# Binder Swaps at the Surface of Acyl-Activating Enzyme 5

The target is acyl-activating enzyme 5, peroxisomal-related, from rosids; the sequence used may be one domain of it.

Target sequence: MEELKPMPPSSCPLTPLGFLERAATVYGDCPSIIYNNTTYTWSHTHRRCLKVASSLSSNGIRPGHVVSVVAPNVPAMYELQFAVPMSGAILNNINTRLDARTISIILRHGESKLVFVDYLSLDVIREALSLFPPETPCPTLVVITEDEEEAPPPSLSVDVCTYESMVERGDPEFKWVQPQSEWDPVV

Starting binder, the first reference: GHPFFDFSEFDDDEFMLRLLAADGRGDIQFNFPDGYSVVYDSENDRASLYDPDGNLLMRHDFDN

Modelled complex:
């Protein structure tokens, strides 16, 4: 008697990518996000996720790379939950309330290649990166801002990539690779 | 290490709970296709999970 418990296919939960595709297909005109007084639809969210995933790939992110996100509940954070896996990268959400030393350890252990960081957390993230050993490569930073016309602090005026610039430059027809859904070992 | 495609253990409940645990910079509502929603209320600094009928299921108050 062997106790092999294969999961029935019909009981498996949807992946985040399956979730997004269903939402865009079935509920495309329905609200996905209401931020302050602005309503975004699932079609809008899906398109932005494809563009960000495309831009991640164009910026050298490859399947298996770790992309970290340090952001509160804002539209970009929600979009990144889908876009990072769409690029084939591994999503690592980091709590915005952690201190610089803890974040530094997390980023090094995960070998994060890129960090999306809310502009309010940028100083803490820069401090975390300053704690890297001299020979340890630092991740690329992409800053999440509120508004393209909002002037961030002067420390953000340097050559820093922004989340919205990645959306702007991205390809909404990005062909993301669905993971193999078959758990069963293939001979 | 982090396994590839660990999404087989991810479900809507865990995603909703993660959103409940995060604060926000403004009022935000995240809708799910099955009609659930997570709402962050910046005035009261709290996140709430609602079912499709609008009933409150869970609430997380941040710092006081």
């Amino acid at each position: 008697m062997e106790e092999l418990k294969p999961m029935p296919p019909s009981s498996c939960p949807l992946t985040p990518l399956g979730f997004l595709e269903r939402a865009a297909t079935v509920y495309g005109d329905c609200p996905s996000i209401i931020y302050n007084n602005t309503t975004y639809t699932w079609s809008h969210t899906h398109r932005r996720c494809l563009k960000v995933a495309s831009s991640l790939s164009s910026n050298g992110i490859r399947p298996g790379h770790v992309v970290s996100v340090v952001a509160p509940n804002v539209p970009a954070m929600y979009e990144l939950q889908f876009a990072v896996p769409m690029s084939g990268a591994i999503l690592n959400n980091i709590n915005t309330r952690l201190d610089a030393r803890t974040i530094s350890i997390i980023l090094r252990h995960g070998e994060s290649k890129l960090v999306f960081v809310d502009y309010l957390s940028l100083d803490v993230i820069r401090e975390a990166l300053s704690l890297f050993p001299p020979e340890t490569p630092c991740p690329t930073l992409v800053v999440i801002t509120e508004d393209e016309e909002e002037a961030p602090p002067p420390s953000l005026s340097v050559d820093v990539c922004t989340y919205e610039s990645m959306v702007e430059r991205g390809d909404p027809e990005f062909k993301w690779v669905q993971p193999q859904s078959e758990w069963d070992p293939v001979v | 290490g982090h396994p590839f495609f660990d999404f087989s253990e991810f479900d809507d409940d865990e995603f909703m709970l993660r959103l409940l645990a995060a604060d926000g910079r403004g009022d935000i509502q995240f809708n799910f296709p099955d009609g659930y929603s997570v709402v962050y209320d910046s005035e009261n600094d709290r996140a709430s999970l609602y079912d499709p009928d609008g009933n409150l299921l869970m609430r997380h108050d941040f710092d006081n």

The structures and binding outcomes described here are all computed by models; none is an experimental measurement.

## Arg25, the N-terminal loop and strand 1

Scored R25I with Q29R. Verdict: a large predicted loss. In the reference, the binder's loop residue Arg25 forms salt bridges with target Asp118 and Glu146 and lies against Pro72, Val74, Tyr119 and Leu120. Gln29, on strand 1, pairs backbone to backbone with target Ile34. With both swaps the model no longer settles on a reliable placement. Isoleucine carries no charge to answer the two target acids, a likely part of the cost, but the swaps are not separated. The reference is unchanged.

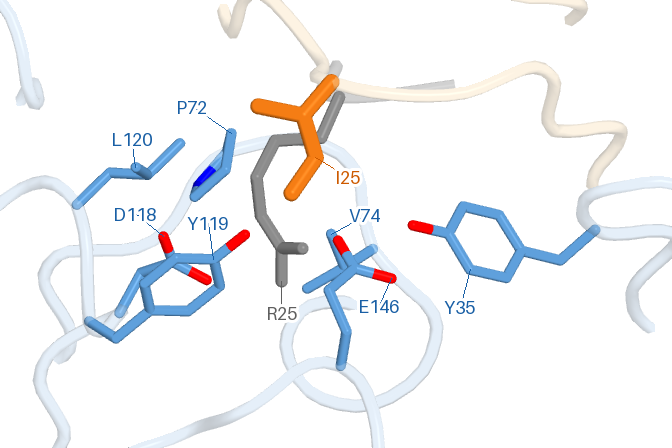
Close-up of R25I, with the old side chain in gray, the new one in orange and target residues, including Asp118 and Glu146, in blue. Throughout, dashed lines are the polar contacts of just the one model drawn; the text follows the consensus of the predictions, so the two can differ.

If you make S8E in this binder, predicted binding to the target stays put. Ser8 sits in the binder's N-terminal loop and has no lasting contact with the target; Glu8 has none either. Nearby, Phe7 loses its contact with target Pro85, without a visible penalty. The distance of position 8 from the target probably explains the indifference. The reference keeps Ser8.

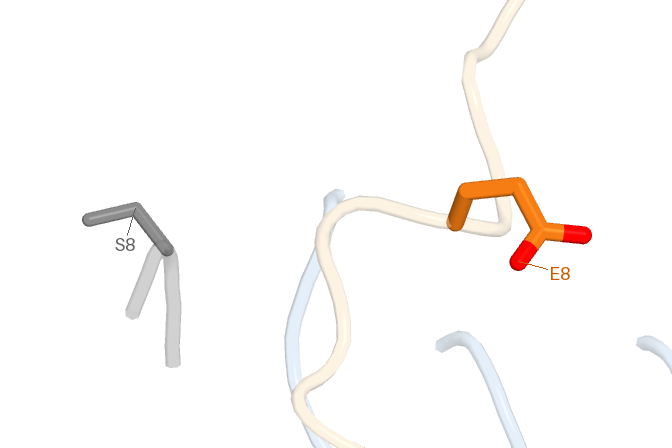
Close-up of S8E, where no target residue is close enough to be drawn.

It seems that F30N, when placed in the reference, is strongly unfavorable to predicted binding. Phe30 is on strand 1, where its ring rests against target Asn73 and Tyr78. With asparagine there, the binder has no trustworthy modelled position on the target. A small polar side chain probably cannot replace the broad apolar surface of phenylalanine. This swap was made alone, so the loss belongs to it. Phe30 stays in the reference.

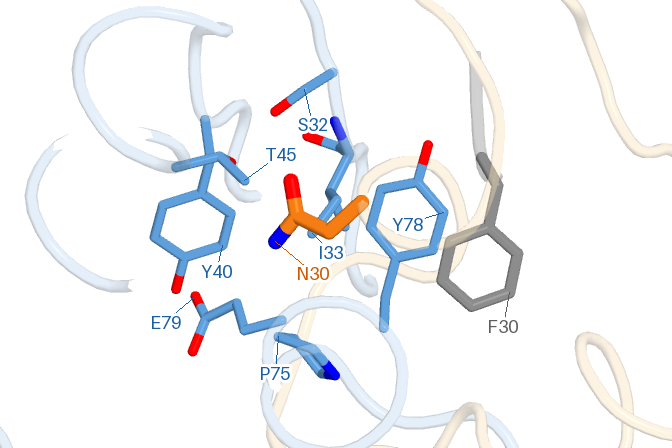
Close-up of F30N, with target residues including Ile33, Pro75 and Tyr78.

## Phenylalanines, Ile28 and Pro33

Were the binder to take on F4M and F32Y, the expected result would be a large loss of binding. Phe4, in the N-terminal loop, only grazes target Gly64, and Met4 has no steady contact. Phe32, on strand 1, packs against target Phe19, whereas Tyr32 merely brushes it. The binder also shifts in the model. Tyrosine's added polar hydroxyl may suit the surface of Phe19 less well, though the pair cannot be split. The reference remains as it was.

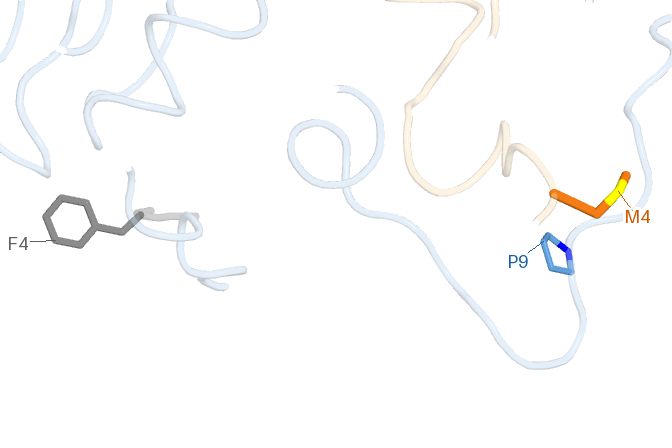
Close-up of F4M, with target residue Pro9.

Scored F15T with I28Y. Verdict: a large predicted loss. Phe15, on helix 1, covers target Tyr78, Gln81 and Phe82; Thr15 reaches none of them steadily. Ile28, on strand 1, nestles among Ile33, Tyr35, Asn73, Val74 and Pro75. Tyr28 gains a hydrogen bond to Asn73 but keeps packing only on that residue. The combined loss of apolar contact is a plausible cause, with neither swap singled out. Both original residues stay.

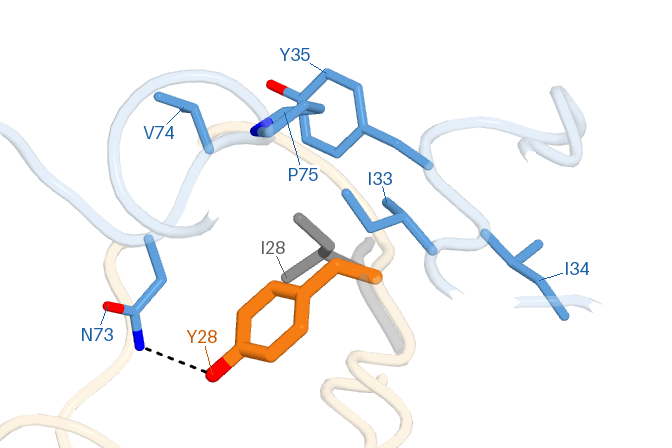
Close-up of I28Y, with target residues including Ile33, Tyr35, Asn73 and Val74.

If you make P33E in this binder, predicted binding to the target goes down, and by a large margin. Pro33 lies in the loop after strand 1, against target Phe19, Ala23, Tyr27 and Trp42. With Glu33 the model finds no dependable arrangement of the two chains. A charged side chain is probably a poor match for this mostly apolar, aromatic patch. As a lone swap, P33E carries the whole loss, and the reference retains Pro33.

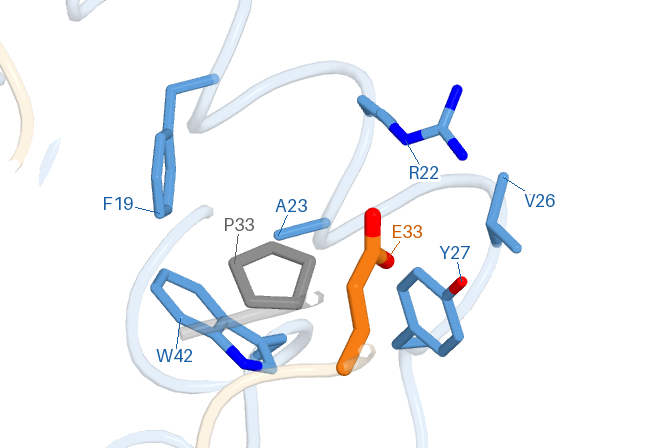
Close-up of P33E, with target residues including Phe19, Ala23, Tyr27 and Trp42.

## From helix 1 through the loop to strand 1

It seems that R25Q with D27E, when placed in the reference, is strongly unfavorable to predicted binding. Arg25 holds its salt bridges to target Asp118 and Glu146, while the backbone of Asp27, further along the same loop, hydrogen-bonds to Asn36. The modelled complex becomes too uncertain to show what replaces these contacts. Glutamine is polar but uncharged, so losing the salt bridges is a likely contributor; the share due to D27E is unknown. Neither swap is kept.

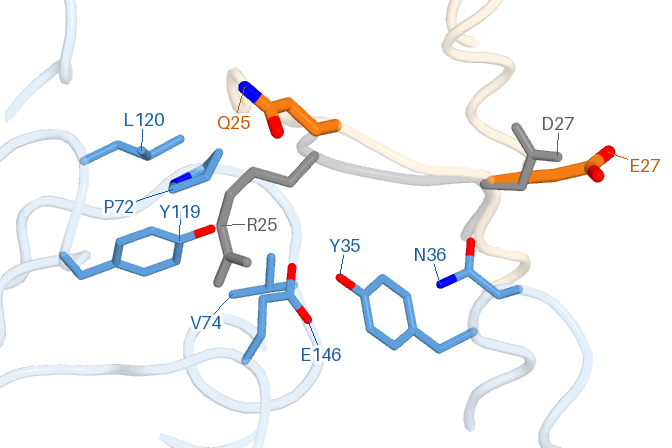
Close-up of R25Q and D27E, with target residues including Asn36, Tyr119 and Glu146.

Were the binder to take on Q29M and N31I, the expected result would be a plain loss of binding. On strand 1, Met29 preserves both the backbone pairing and the packing at target Ile34. Ile31 still packs on Pro31 and Ser32, and adds Ile34, but the side-chain hydrogen bond from Asn31 to the backbone of Pro31 disappears, as does a backbone hydrogen bond to Tyr78. Those lost polar contacts may outweigh the added packing. The reference does not change.

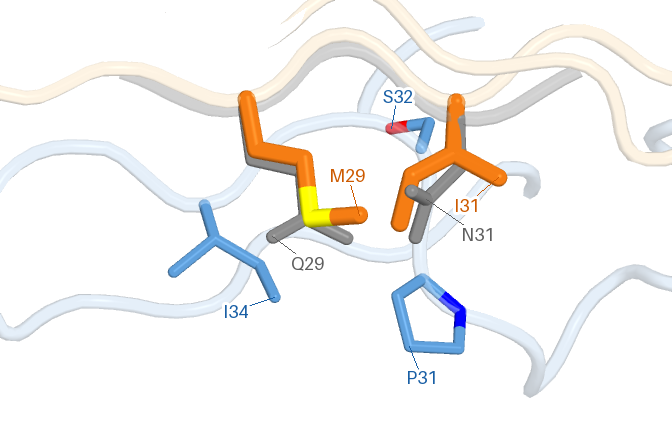
Close-up of N31I and Q29M, with target residues Pro31, Ser32 and Ile34.

Scored R18E with D23N. Verdict: a plain predicted loss. Arg18, on helix 1, hydrogen-bonds to target Gln81; Glu18 has no steady partner. Asn23, in the following loop, keeps the backbone pairing with Asn73 that Asp23 makes, and adds a backbone hydrogen bond there. The binder shifts, and Leu19 loses both its backbone hydrogen bond to Asn73 and its packing on Met77. The missing Arg18 contact may contribute, but the pair leaves the cause open. Arg18 and Asp23 remain.

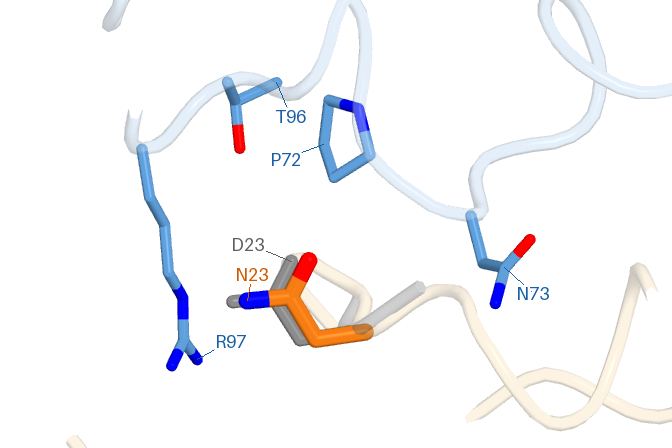
Close-up of D23N, with target residues Pro72, Asn73, Thr96 and Arg97.

If you make R25T and Q29E in this binder, predicted binding to the target goes down sharply. Arg25's long, positively charged side chain gives way to a short neutral one, while Gln29, beside target Ile34, becomes negatively charged. No confident placement emerges from the model. Threonine cannot form the salt bridges to Asp118 and Glu146, which probably matters, though Q29E could also be responsible. The reference keeps Arg25 and Gln29.

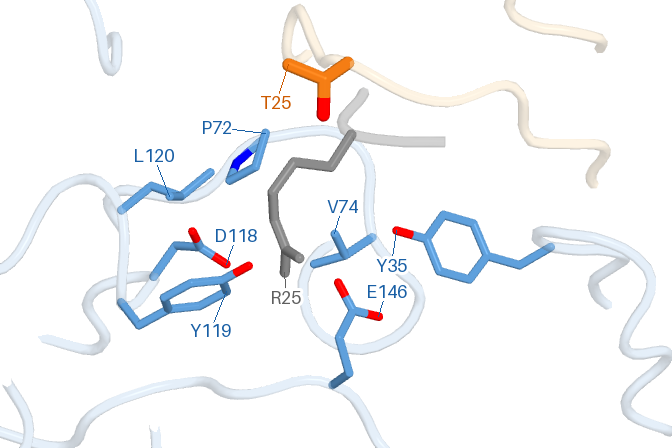
Close-up of R25T, with target residues including Asp118, Tyr119 and Glu146.

## Positions 23, 12 and 31

It seems that D23Q, when placed in the reference, is favorable to predicted binding, by a plain margin. Position 23 is in the loop after helix 1. Gln23 makes the same backbone pairing with target Asn73 as Asp23 did, and no new contact appears. The listed contacts therefore do not explain the gain. Because the swap was made alone, the gain is its own. Gln23 is carried forward into the new reference.

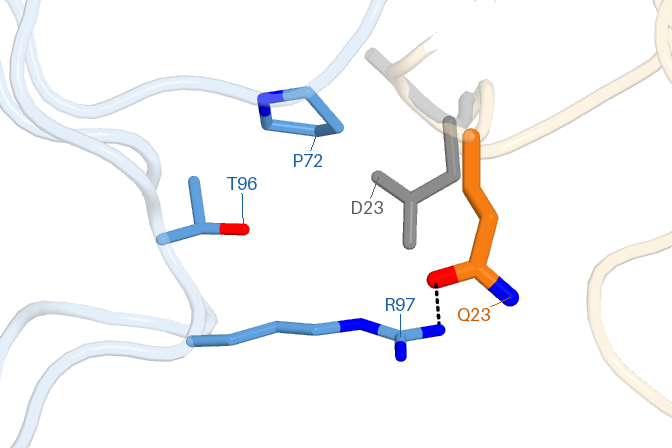
Close-up of D23Q, with target residues Pro72, Thr96 and Arg97.

Were the binder to take on D12M and N31V, the expected result would be a plain improvement in binding. Asp12, on helix 1, barely reaches target Phe19; Met12 packs against it. On strand 1, Val31 gives up Asn31's side-chain hydrogen bond to the backbone of Pro31 but still packs there and keeps the backbone pairing with Ser32. Its backbone hydrogen bond moves from Tyr78 to Trp42. Apolar methionine probably suits Phe19 better than charged aspartate, though the swaps are not separated. Met12 and Val31 both join Gln23 in the reference.

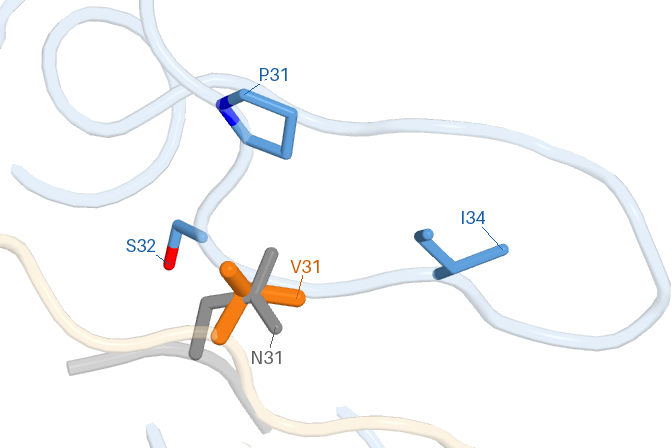
Close-up of N31V, with target residues Pro31, Ser32 and Ile34.

## Position 26 and its neighbors

Scored G26Y with F32L. Verdict: a large predicted loss. Gly26, in the loop before strand 1, barely meets target Tyr35 and Asn36. Tyr26 packs on Tyr35, Pro72 and Val74 and gains a backbone hydrogen bond to Asn73. Leu32 packs on Phe19, which Phe32 now only skims. Even so, the binder shifts, and Leu19 loses its backbone hydrogen bond to Asn73. The bulk of tyrosine may displace the contacts around it. The reference stands.

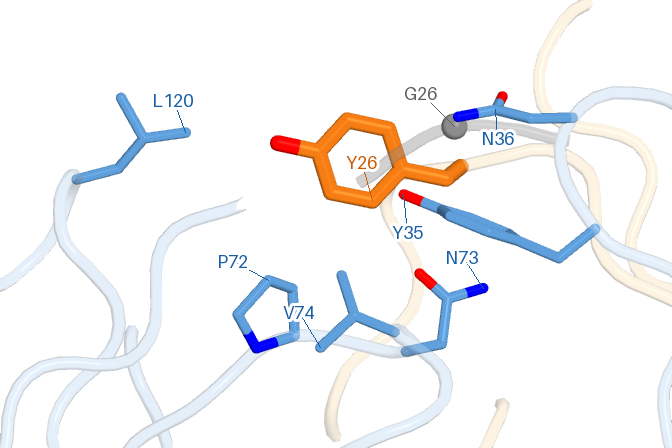
Close-up of G26Y, with target residues including Tyr35, Pro72, Asn73 and Val74.

If you make F32L in this binder, predicted binding to the target goes down, by a plain margin. Alone, Leu32 again packs on target Phe19 instead of lightly touching Phe19, Trp42 and Tyr78. Val31, next to it on strand 1, loses its backbone hydrogen bond to Trp42. That loss may contribute, since the direct contact at position 32 gives no reason for a penalty. Phe32 is retained.

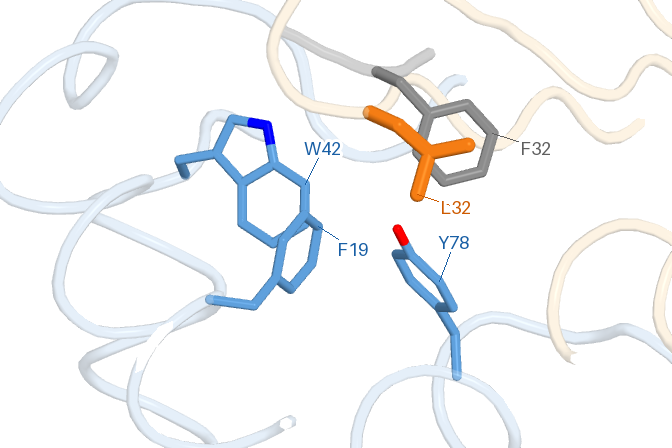
Close-up of F32L, with target residues Phe19, Trp42 and Tyr78.

It seems that F15Y with G26Y, when placed in the reference, is strongly unfavorable to predicted binding. Tyr15, on helix 1, gains a hydrogen bond to target Gln81 and still packs on it, but leaves Tyr78 and Phe82. Tyr26 makes the same new contacts as before, and Leu19 again loses its backbone hydrogen bond to Asn73. The reduced aromatic packing at position 15 may add to the cost, but this pair cannot show it. Phe15 and Gly26 stay.

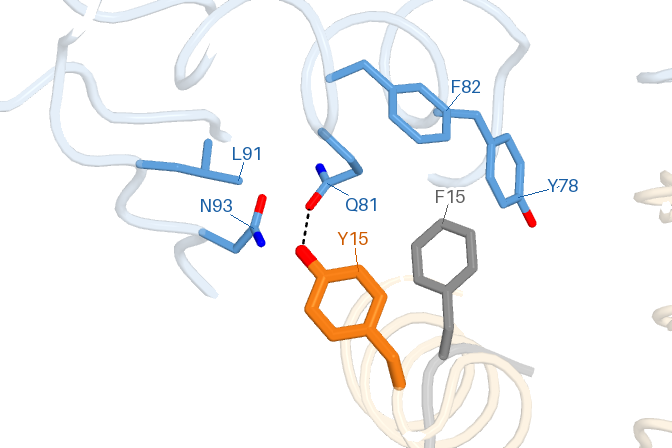
Close-up of F15Y, with target residues including Tyr78, Gln81 and Phe82.

Were the binder to take on R25F and P33Y, the expected result would be a large loss of binding. Arg25 still bridges target Asp118 and Glu146 in this reference, and Pro33 still sits among Phe19, Ala23, Tyr27 and Trp42. With both replaced by aromatic residues, the model cannot place the binder with confidence. Phenylalanine offers no charge to the two acids, a probable factor, while the effect of Tyr33 stays unresolved. The reference is not altered.

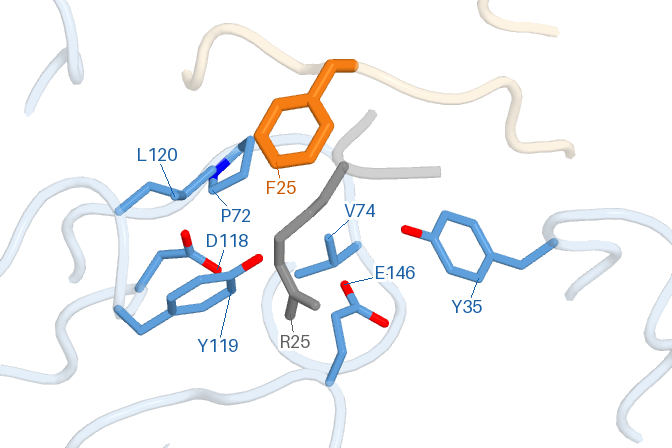
Close-up of R25F, with target residues including Asp118, Tyr119 and Glu146.

Scored G26Y. Verdict: a large predicted loss. Here the swap stands alone, so the penalty is its own. Tyr26 once more packs on target Tyr35, Pro72 and Val74 and gains a backbone hydrogen bond to Asn73. In exchange, Leu19 and Ala22 lose their backbone hydrogen bonds to Asn73, and Arg25 loses its packing on Val74. The bulky side chain probably disturbs this stretch of the binder more than its own contacts repay. Gly26 remains.

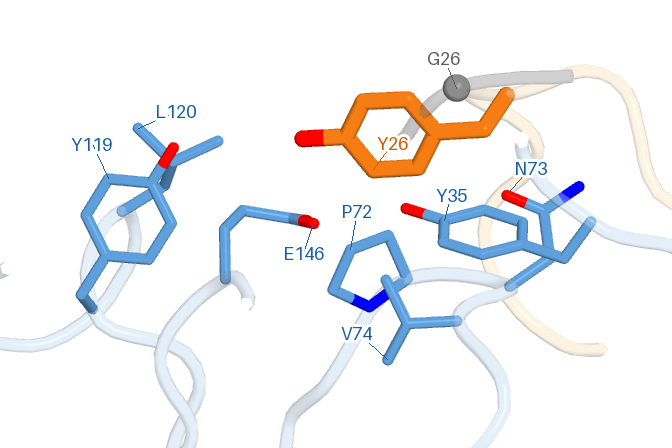
Close-up of G26Y, with target residues including Tyr35, Asn73, Val74 and Glu146.

## The final binder

The overall best design carries D12M, D23Q and N31V, and its predicted binding is far better than that of the starting binder.

Final binder sequence: GHPFFDFSEFDMDEFMLRLLAAQGRGDIQFVFPDGYSVVYDSENDRASLYDPDGNLLMRHDFDN

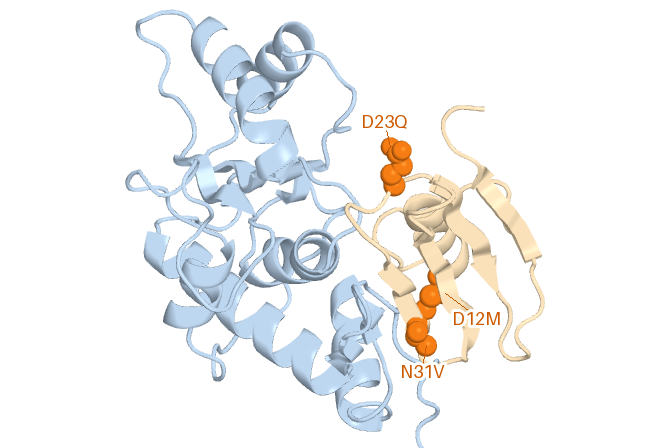
The whole final complex, with the target in pale blue, the binder in pale orange and the side chains that differ from the start as orange spheres.

## What this target wants from a binder

The predictions favor a positive charge at position 25, facing target Asp118 and Glu146. Isoleucine, glutamine, threonine and phalanine all accompany large predicted losses there, though always beside another swap. They also favor phenylalanine at position 30, against Asn73 and Tyr78, and proline at 33, among Phe19, Ala23, Tyr27 and Trp42. Asparagine at 30 and glutamate at 33 are each costly alone.

Phenylalanine is the best choice tried at 32, where leucine alone is worse. Keeping phenylalanine at 15 and isoleucine at 28 is sensible, but their replacements were tested only in pairs. Position 26 calls for glycine over tyrosine, however many contacts the larger residue makes.

Glutamine at 23 is favored over aspartate for reasons the contacts do not reveal. Methionine at 12 and valine at 31 are favored as a pair; an apolar residue at 31 is not a safe rule, since isoleucine there, alongside Q29M, accompanies a loss. Position 8 tolerates glutamate. Above all, the predictions advise against giving up the charge at 25, putting charge at 33 or adding bulk at 26.